Q: The target is a BFN domain-containing protein from Lawsonella. Its site mixes nonpolar side chains with strand backbone and many acidic groups, so a helical minibinder must cover oily patches without burying unpaired polar atoms.

Target: MRIPVRIVGIQSDTPEDDPIVILHECVGDRVLGMWIGEQEAALLTFAMTKTEIPRPFTHTTLWRAIQAAGAEVQSVCITAQRDGIFWAEIVLDNSKTVDSRPSDALILAATCGCEITVEESVLNEFGVPDPHNGKMPSQQVGTGNYSDELPEEYNVEIDKFREMLEHLSMDDFLDGPDDEE

Starting binder: MSLEKLVEASRKFKESLEKNNPELAEYFDLIAEAHKELVKQGKIKPGDGSFNAKLARRARAALQ

The two are predicted to dock like this:
């Protein structure tokens, strides 16, 4: 079963950082993060903001080539994760699919406005519950906006986790009983 | 295309996420910091659509 999701945003502090694209279930509380390339993240940002550009980029040309061939983009899907890498496909209105990198599928979807989906098994295994379940942002691409009257309970466990990362070597991630081969 | 536009959009997104969903914002900050460290050490190479399940599980457990 393919679950509708929306792009909530892209997190990157500098151009040298590996950007994280963040997907949220349209109906439900699961969130999926994926690292994509910095150039692909910039292209996705332009597609999401509908920035005017003088010449078609690759994904506009791809969309027009699909149309010229007599088909239309129906949706894109994040279909699987294999060996630490997510896989995607472009779904056409003639029931054919095209293999794609996740970044290319997402940029195309943002360009043409088609539905983005994720296989349910991918969300079940790799999704993270949104801790503010039921207070999902209603905005499309970009930022969520809801009341500033959020609860005053600040999660001090976040500081504890950060301190753990600073004191633990990567050997601690490999050394524990949860390191299965 | 300018990577400065990506950085500006990401900053605005991060500010809004911190305001509206601070626990999820911290989850992605923790994941991003650990990922950056692993890349610096050469223990992982970023790929399109990469994900570290063990790190995500540890970050999720720390937020509970």
């Amino acid at each position: 079963m393919r679950i509708p999701v929306r792009i909530v945003g892209i997190q990157s502090d500098t151009p040298e950082d590996d950007p994280i694209v963040i997907l949220h279930e349209c109906v439900g509380d699961r969130v999926l993060g994926m690292w994509i390339g910095e150039q692909e993240a910039a292209l996705l940002t332009f597609a999401m903001t509908k920035t005017e550009i003088p010449r078609p980029f690759t994904h506009t040309t791809l969309w027009r080539a699909i149309q010229a061939a007599g088909a239309e983009v129906q949706s894109v899907c994040i279909t699987a994760q294999r060996d630490g890498i997510f896989w995607a496909e472009i779904v056409l209105d003639n029931s054919k699919t095209v293999d794609s990198r996740p970044s290319d599928a997402l940029i195309l979807a943002a360009t043409c406005g088609c539905e983005i989906t994720v296989e349910e098994s991918v969300l079940n295994e790799f999704g993270v519950p949104d801790p503010h379940n039921g207070k999902m942002p209603s905005q499309q691409v970009g930022t969520g906006n809801y009341s500033d009257e959020l609860p005053e309970e600040y999660n001090v466990e976040i500081d504890k986790f950060r301190e753990m990362l600073e004191h633990l070597s990567m050997d601690d991630f490999l050394d524990g009983p949860d390191d299965e081969e | 295309m300018s990577l400065e536009k990506l950085v500006e959009a990401s900053r605005k997104f991060k500010e809004s996420l911190e305001k509206n969903n601070p626990e999820l914002a911290e989850y992605f900050d923790l994941i991003a910091e650990a990922h950056k460290e692993l890349v610096k050490q050469g223990k992982i190479k970023p790929g399109d659509g990469s994900f570290n399940a063990k790190l995500a599980r540890r970050a999720r457990a720390a937020l509970q």

What kind of evidence do we have?

A: All structures and effects on binding here are model predictions, not laboratory measurements. Each step makes one substitution in the binder and is compared with the baseline, the best design so far.

Q: What does K14F do in the first helix?

A: The calculation disfavors it. Lys14 has no stable contact with the target, and with phenylalanine the binder cannot be placed reliably, so the contacts offer no explanation.

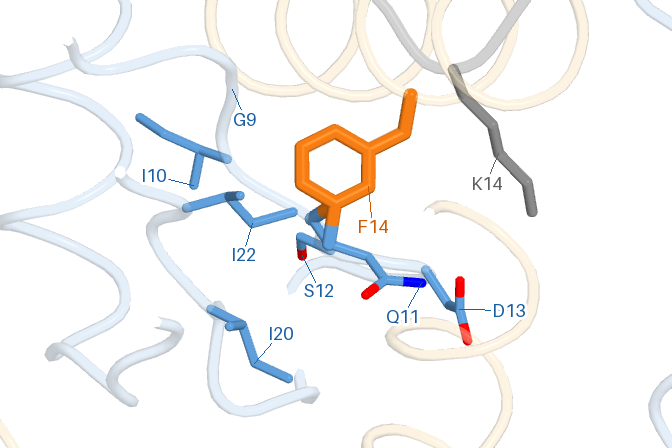
K14F near target Gln11, Ser12 and Asp13, with the old side chain gray, the new one orange and target residues blue. These views use one predicted model apiece and draw its polar contacts as dashes; the text counts only contacts that most of the models share.

Q: And H35L, in the second helix?

A: The calculation is indifferent. His35 rests against target Trp35, whereas leucine meets target Ile20 and Gly33 in a shifted pose, and binder Asn20 gains a hydrogen bond to target Glu157. One arrangement seems as serviceable as the other. Histidine stays.

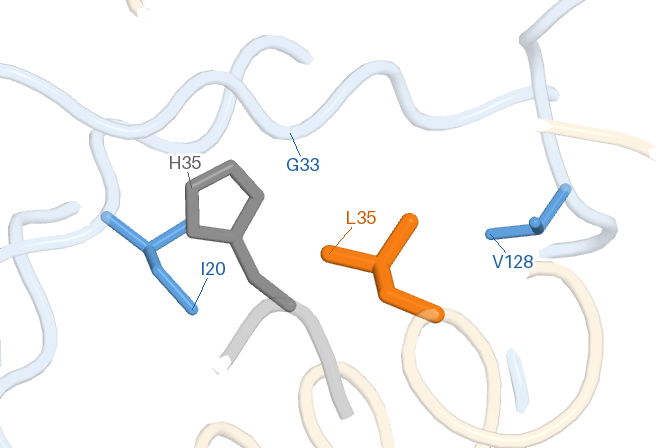
H35L with target Ile20, Gly33 and Val128, the old binder overlaid on the new pose.

Q: How does F51S fare in the third helix?

A: It comes out roughly level. Phe51 has no persistent target contact at this stage, and the serine variant's placement is uncertain, so the tie says little. Phenylalanine is kept.

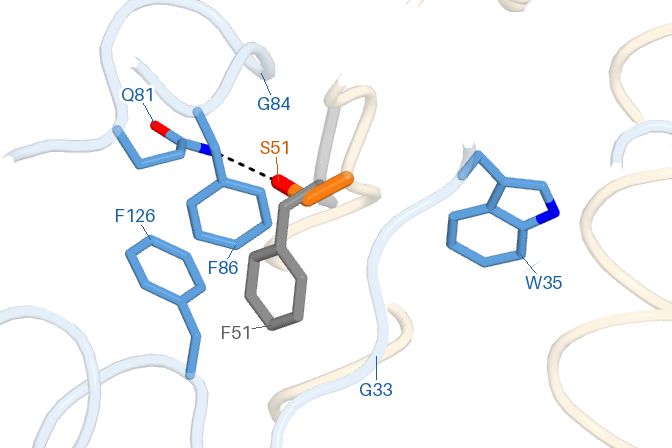
F51S near target Trp35, Phe86 and Phe126.

Q: What about F13M, in the first helix?

A: This substitution is disfavored. Phe13 has no consistent target contact yet, and methionine yields no dependable pose. The rigid ring might support the binder's own fold, but that is conjecture.

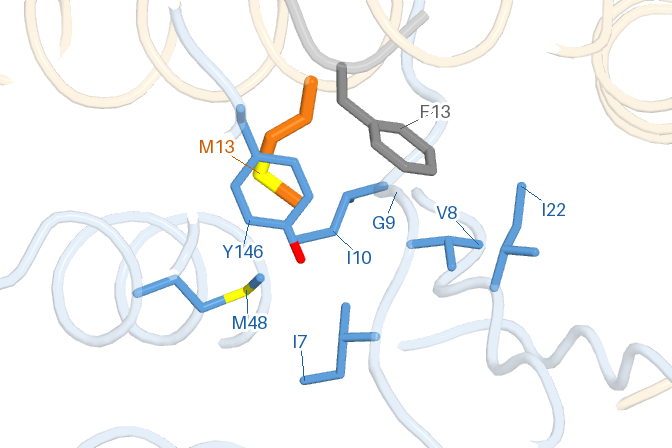
F13M near target Val8, Ile10 and Ile22.

Q: E26R reverses a charge in the second helix. What follows?

A: The calculation strongly favors it, and it becomes the baseline. Glu26 has no lasting contact, while arginine lies against target Leu165. The pose moves, and binder Glu23 gains a hydrogen bond to target His132 and packing against target Ile158 and Phe161. Arginine's long stalk can cover nonpolar surface, and its charge plausibly suits an acidic target.

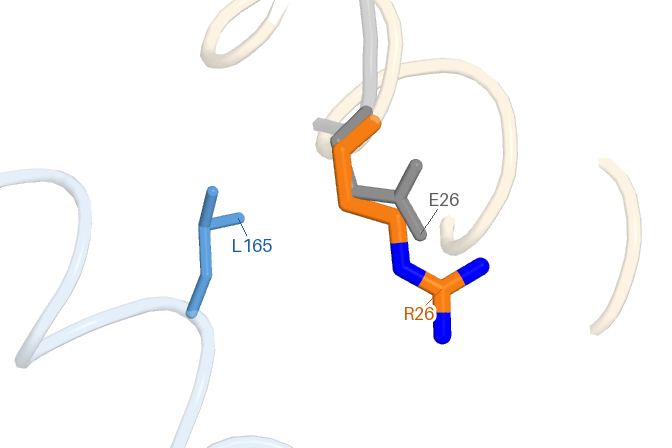
E26R with target Leu165, the old binder overlaid on the new pose.

Q: What happens with L3Y, near the binder's N-terminus?

A: The prediction hardly moves. Leucine and tyrosine both lean on target Glu38, so the ring finds no new partner. Leucine remains.

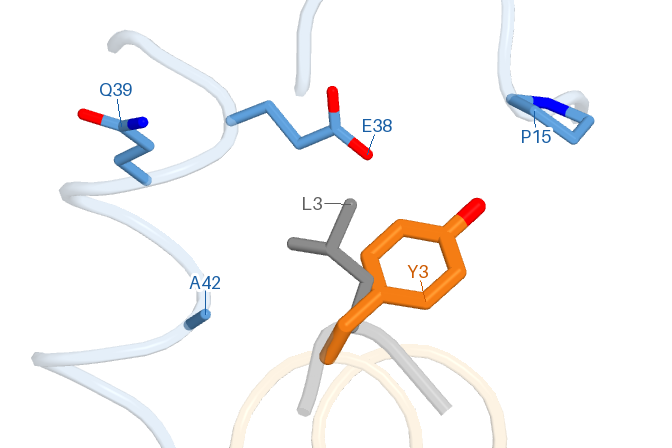
L3Y near target Glu38, Gln39 and Ala42.

Q: And A9R, further along that helix?

A: It is heavily disfavored. Ala9 grazes target Thr45, and arginine only brushes Thr45 and Thr49. Some contacts form elsewhere, but binder Lys5 and Leu6 lose their packing on target Phe46 and Ile10, respectively. The bulky side chain probably disturbs how the helix sits.

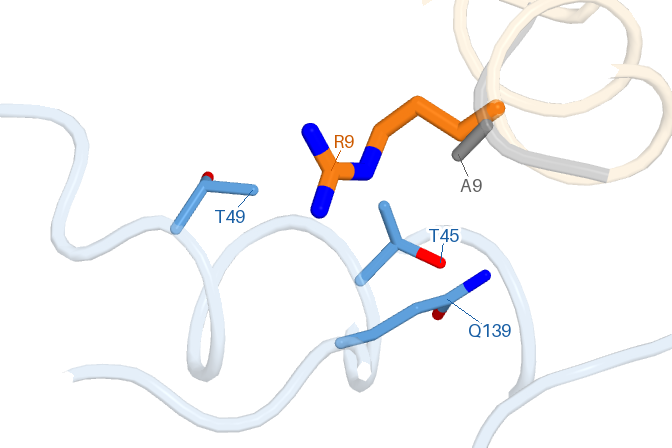
A9R with target Thr45 and Thr49, the old binder overlaid on the new pose.

Q: How does the polar substitution L3N compare?

A: The calculation has no preference. Asparagine replaces leucine's packing on target Glu38 with a hydrogen bond, while a few distant contacts rearrange. With aliphatic, aromatic and polar residues all level, this position appears tolerant. The baseline is unchanged.

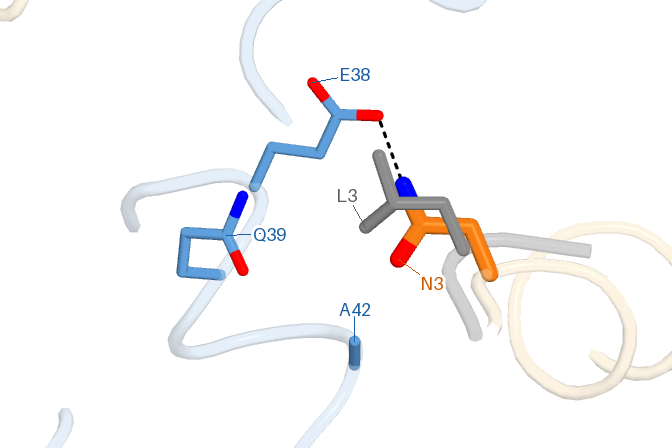
L3N near target Glu38, Gln39 and Ala42.

Q: What does R57M do in the third helix?

A: The calculation weighs heavily against it. Arg57 forms a salt bridge with Asp178 in the target's acidic tail. Methionine cannot supply that charge, which may be the cost, though its pose is too uncertain to tell.

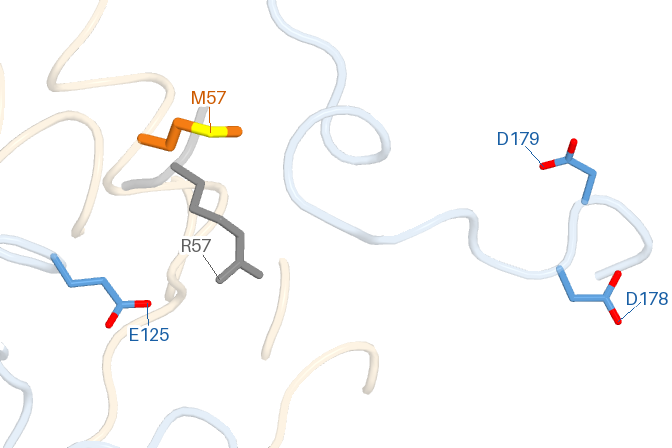
R57M near target Glu125, Asp178 and Asp179.

Q: And D48S, in the loop before that helix?

A: It is disfavored. Asp48 sits near the like charge of target Glu40, but makes a salt bridge with target Arg101 and hydrogen bonds with target Ser103. Serine instead bonds to the backbone of target Gly84. Binder Gly49, Ser50 and Phe51 lose backbone hydrogen bonds to target Phe86, Trp35 and Gln81, respectively, so the penalty may reflect a loosening of this whole stretch.

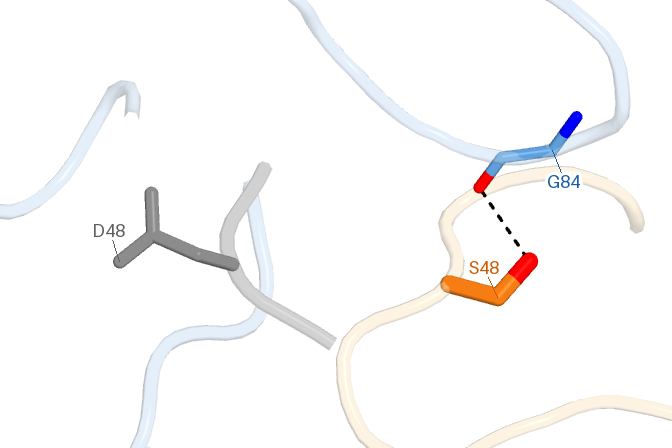
D48S with target Gly84, the old binder overlaid on the new pose.

Q: What comes of L63V, near the binder's C-terminus?

A: It is sharply disfavored. Leu63 nestles among target Pro129, Lys160, Phe161 and Met164, while valine holds no regular contact. The pose shifts, and binder Glu23 loses its packing on target Ile158, Phe161 and Arg162. Valine is probably too short for this patch, and it suits helices less well.

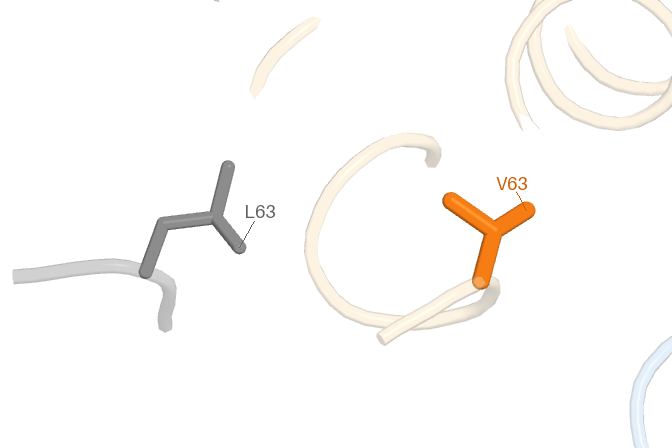
L63V, the old binder overlaid on the new pose, with no target residue close enough to draw.

Q: N52Q lengthens a side chain in the third helix. With what result?

A: The calculation favors it by a wide margin, making it the new baseline. Asn52 only skims target Asp178, whereas glutamine hydrogen-bonds to the backbone of target Gly33 and packs against target Trp35. The extra methylene seems to bring the amide within reach of the strand. The backbone of binder Phe28 also gains a bond to target Gln11, while binder Asp48 leaves target Arg101 and Glu40 for Gly84, so its salt bridge appears dispensable.

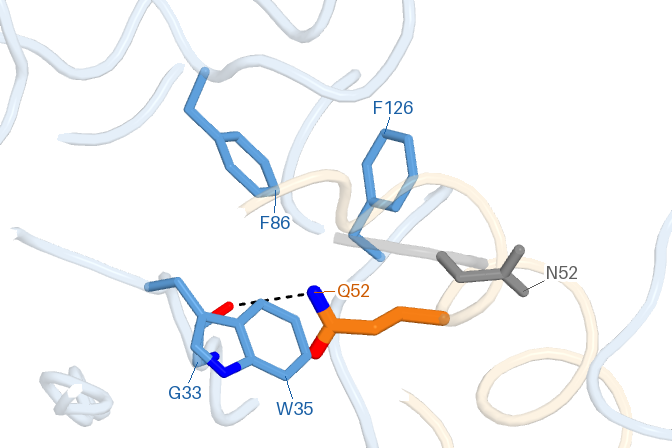
N52Q with target Gly33, Trp35, Phe86 and Phe126, the old binder overlaid on the new pose.

Q: What about E37D, in the second helix?

A: It is neither favored nor disfavored. Both acids touch target Met170, so length seems unimportant here. Glutamate is retained.

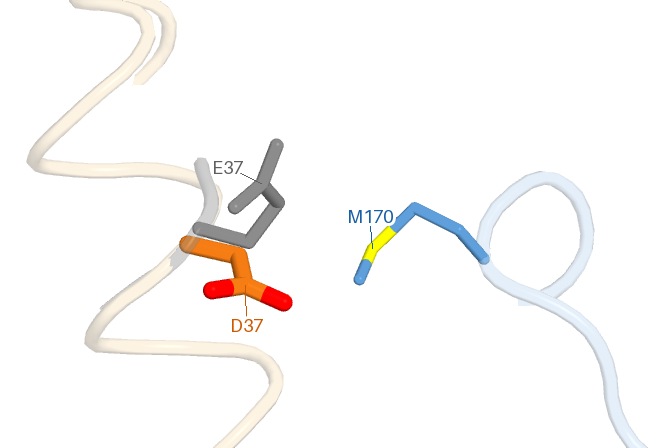
E37D beside target Met170.

Q: And A62D, late in the third helix?

A: The calculation strongly disfavors this one. Both residues contact target Met164, but aspartate presses a charge against nonpolar surface, probably shedding water without compensation. Binder Leu6 and Asp48 also lose contacts.

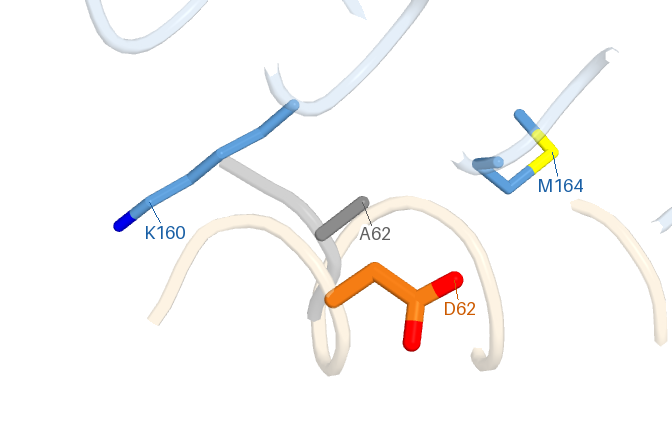
A62D beside target Lys160 and Met164.

Q: How does N20T fare at the end of the first helix?

A: The result is essentially a draw. Asn20 rests on target Tyr146, while threonine lightly touches target His132, Met136 and Pro137. Small gains at binder Ser10 and His35 may balance the exchange. Asparagine stays.

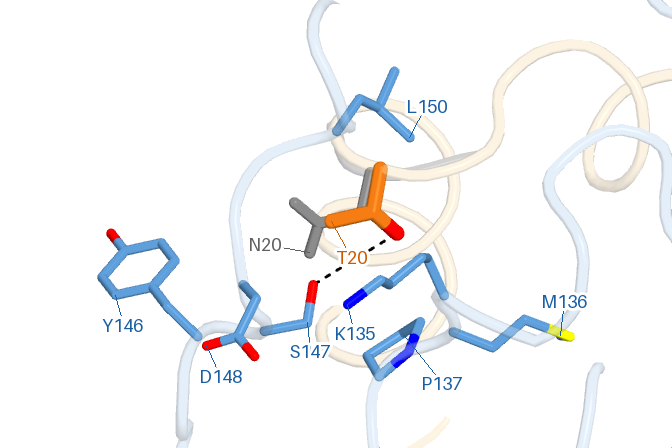
N20T near target Met136, Pro137 and Tyr146.

Q: What does R58Y do in the third helix?

A: It is disfavored by a large margin. Tyrosine packs on target Phe161 and Leu168 but gives up Arg58's salt bridge to target Asp172. Binder Tyr27 also loses target Leu165, and binder Phe28 its bond to target Gln11. The new packing apparently cannot repay those losses.

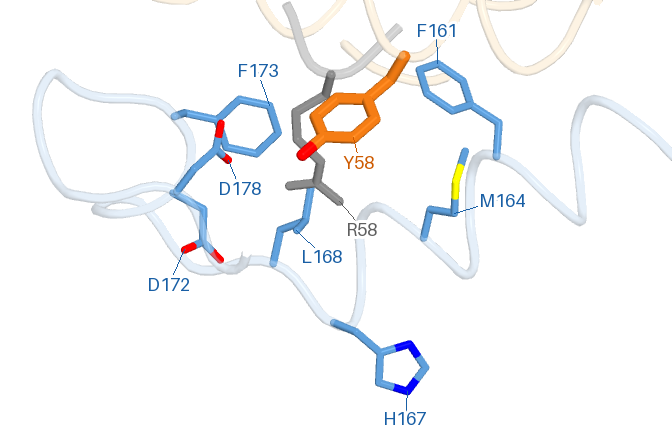
R58Y near target Phe161, Leu168 and Asp172.

Q: And R26F, in the second helix?

A: The calculation comes down firmly against it. Phenylalanine touches target Leu165 as arginine does, but binder Leu6, Asp48 and Phe51 lose contacts. Since arginine outperforms both glutamate and phenylalanine, its positive charge may matter beyond the packing.

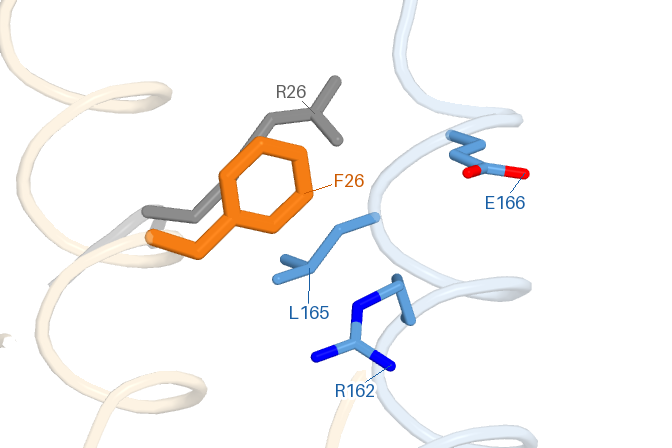
R26F near target Arg162, Leu165 and Glu166.

Q: Which design is best overall?

A: The one carrying E26R and N52Q, which the calculation favors far above the start and models with a confident interface.

Its sequence is: MSLEKLVEASRKFKESLEKNNPELARYFDLIAEAHKELVKQGKIKPGDGSFQAKLARRARAALQ

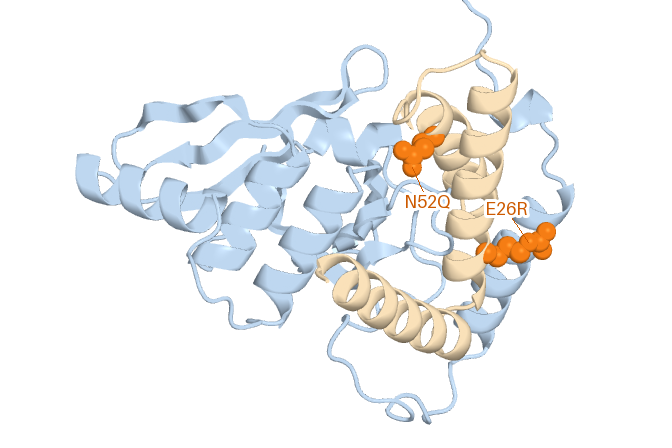
The final complex, with the target pale blue, the binder pale orange and the side chains that differ from the start as orange spheres.

Q: What does this target want from a binder?

A: The predictions favor nonpolar coverage with well-placed polar groups. Binder Leu6, Phe13 and Phe28 cover the target's strands around Ile10 and Ile22, and binder Lys14 now hydrogen-bonds to target Gln11. At binder position 52, glutamine reaches the strand backbone beside target Trp35. Against the target helix bearing Phe161, Met164 and Leu165, the preferred binder residues are arginine at 26, a small uncharged alanine at 62 and leucine at 63.

Arginine is also favored at binder positions 57 and 58, although only Arg58 keeps its salt bridge in the final model. Position 48 prefers aspartate to serine, while positions 3, 20, 35 and 37 tolerate the substitutions tried.

The predictions argue against bulk at binder position 9, an acid at 62, a shorter side chain at 63, and trading Lys14 or those arginines for uncharged, oily residues.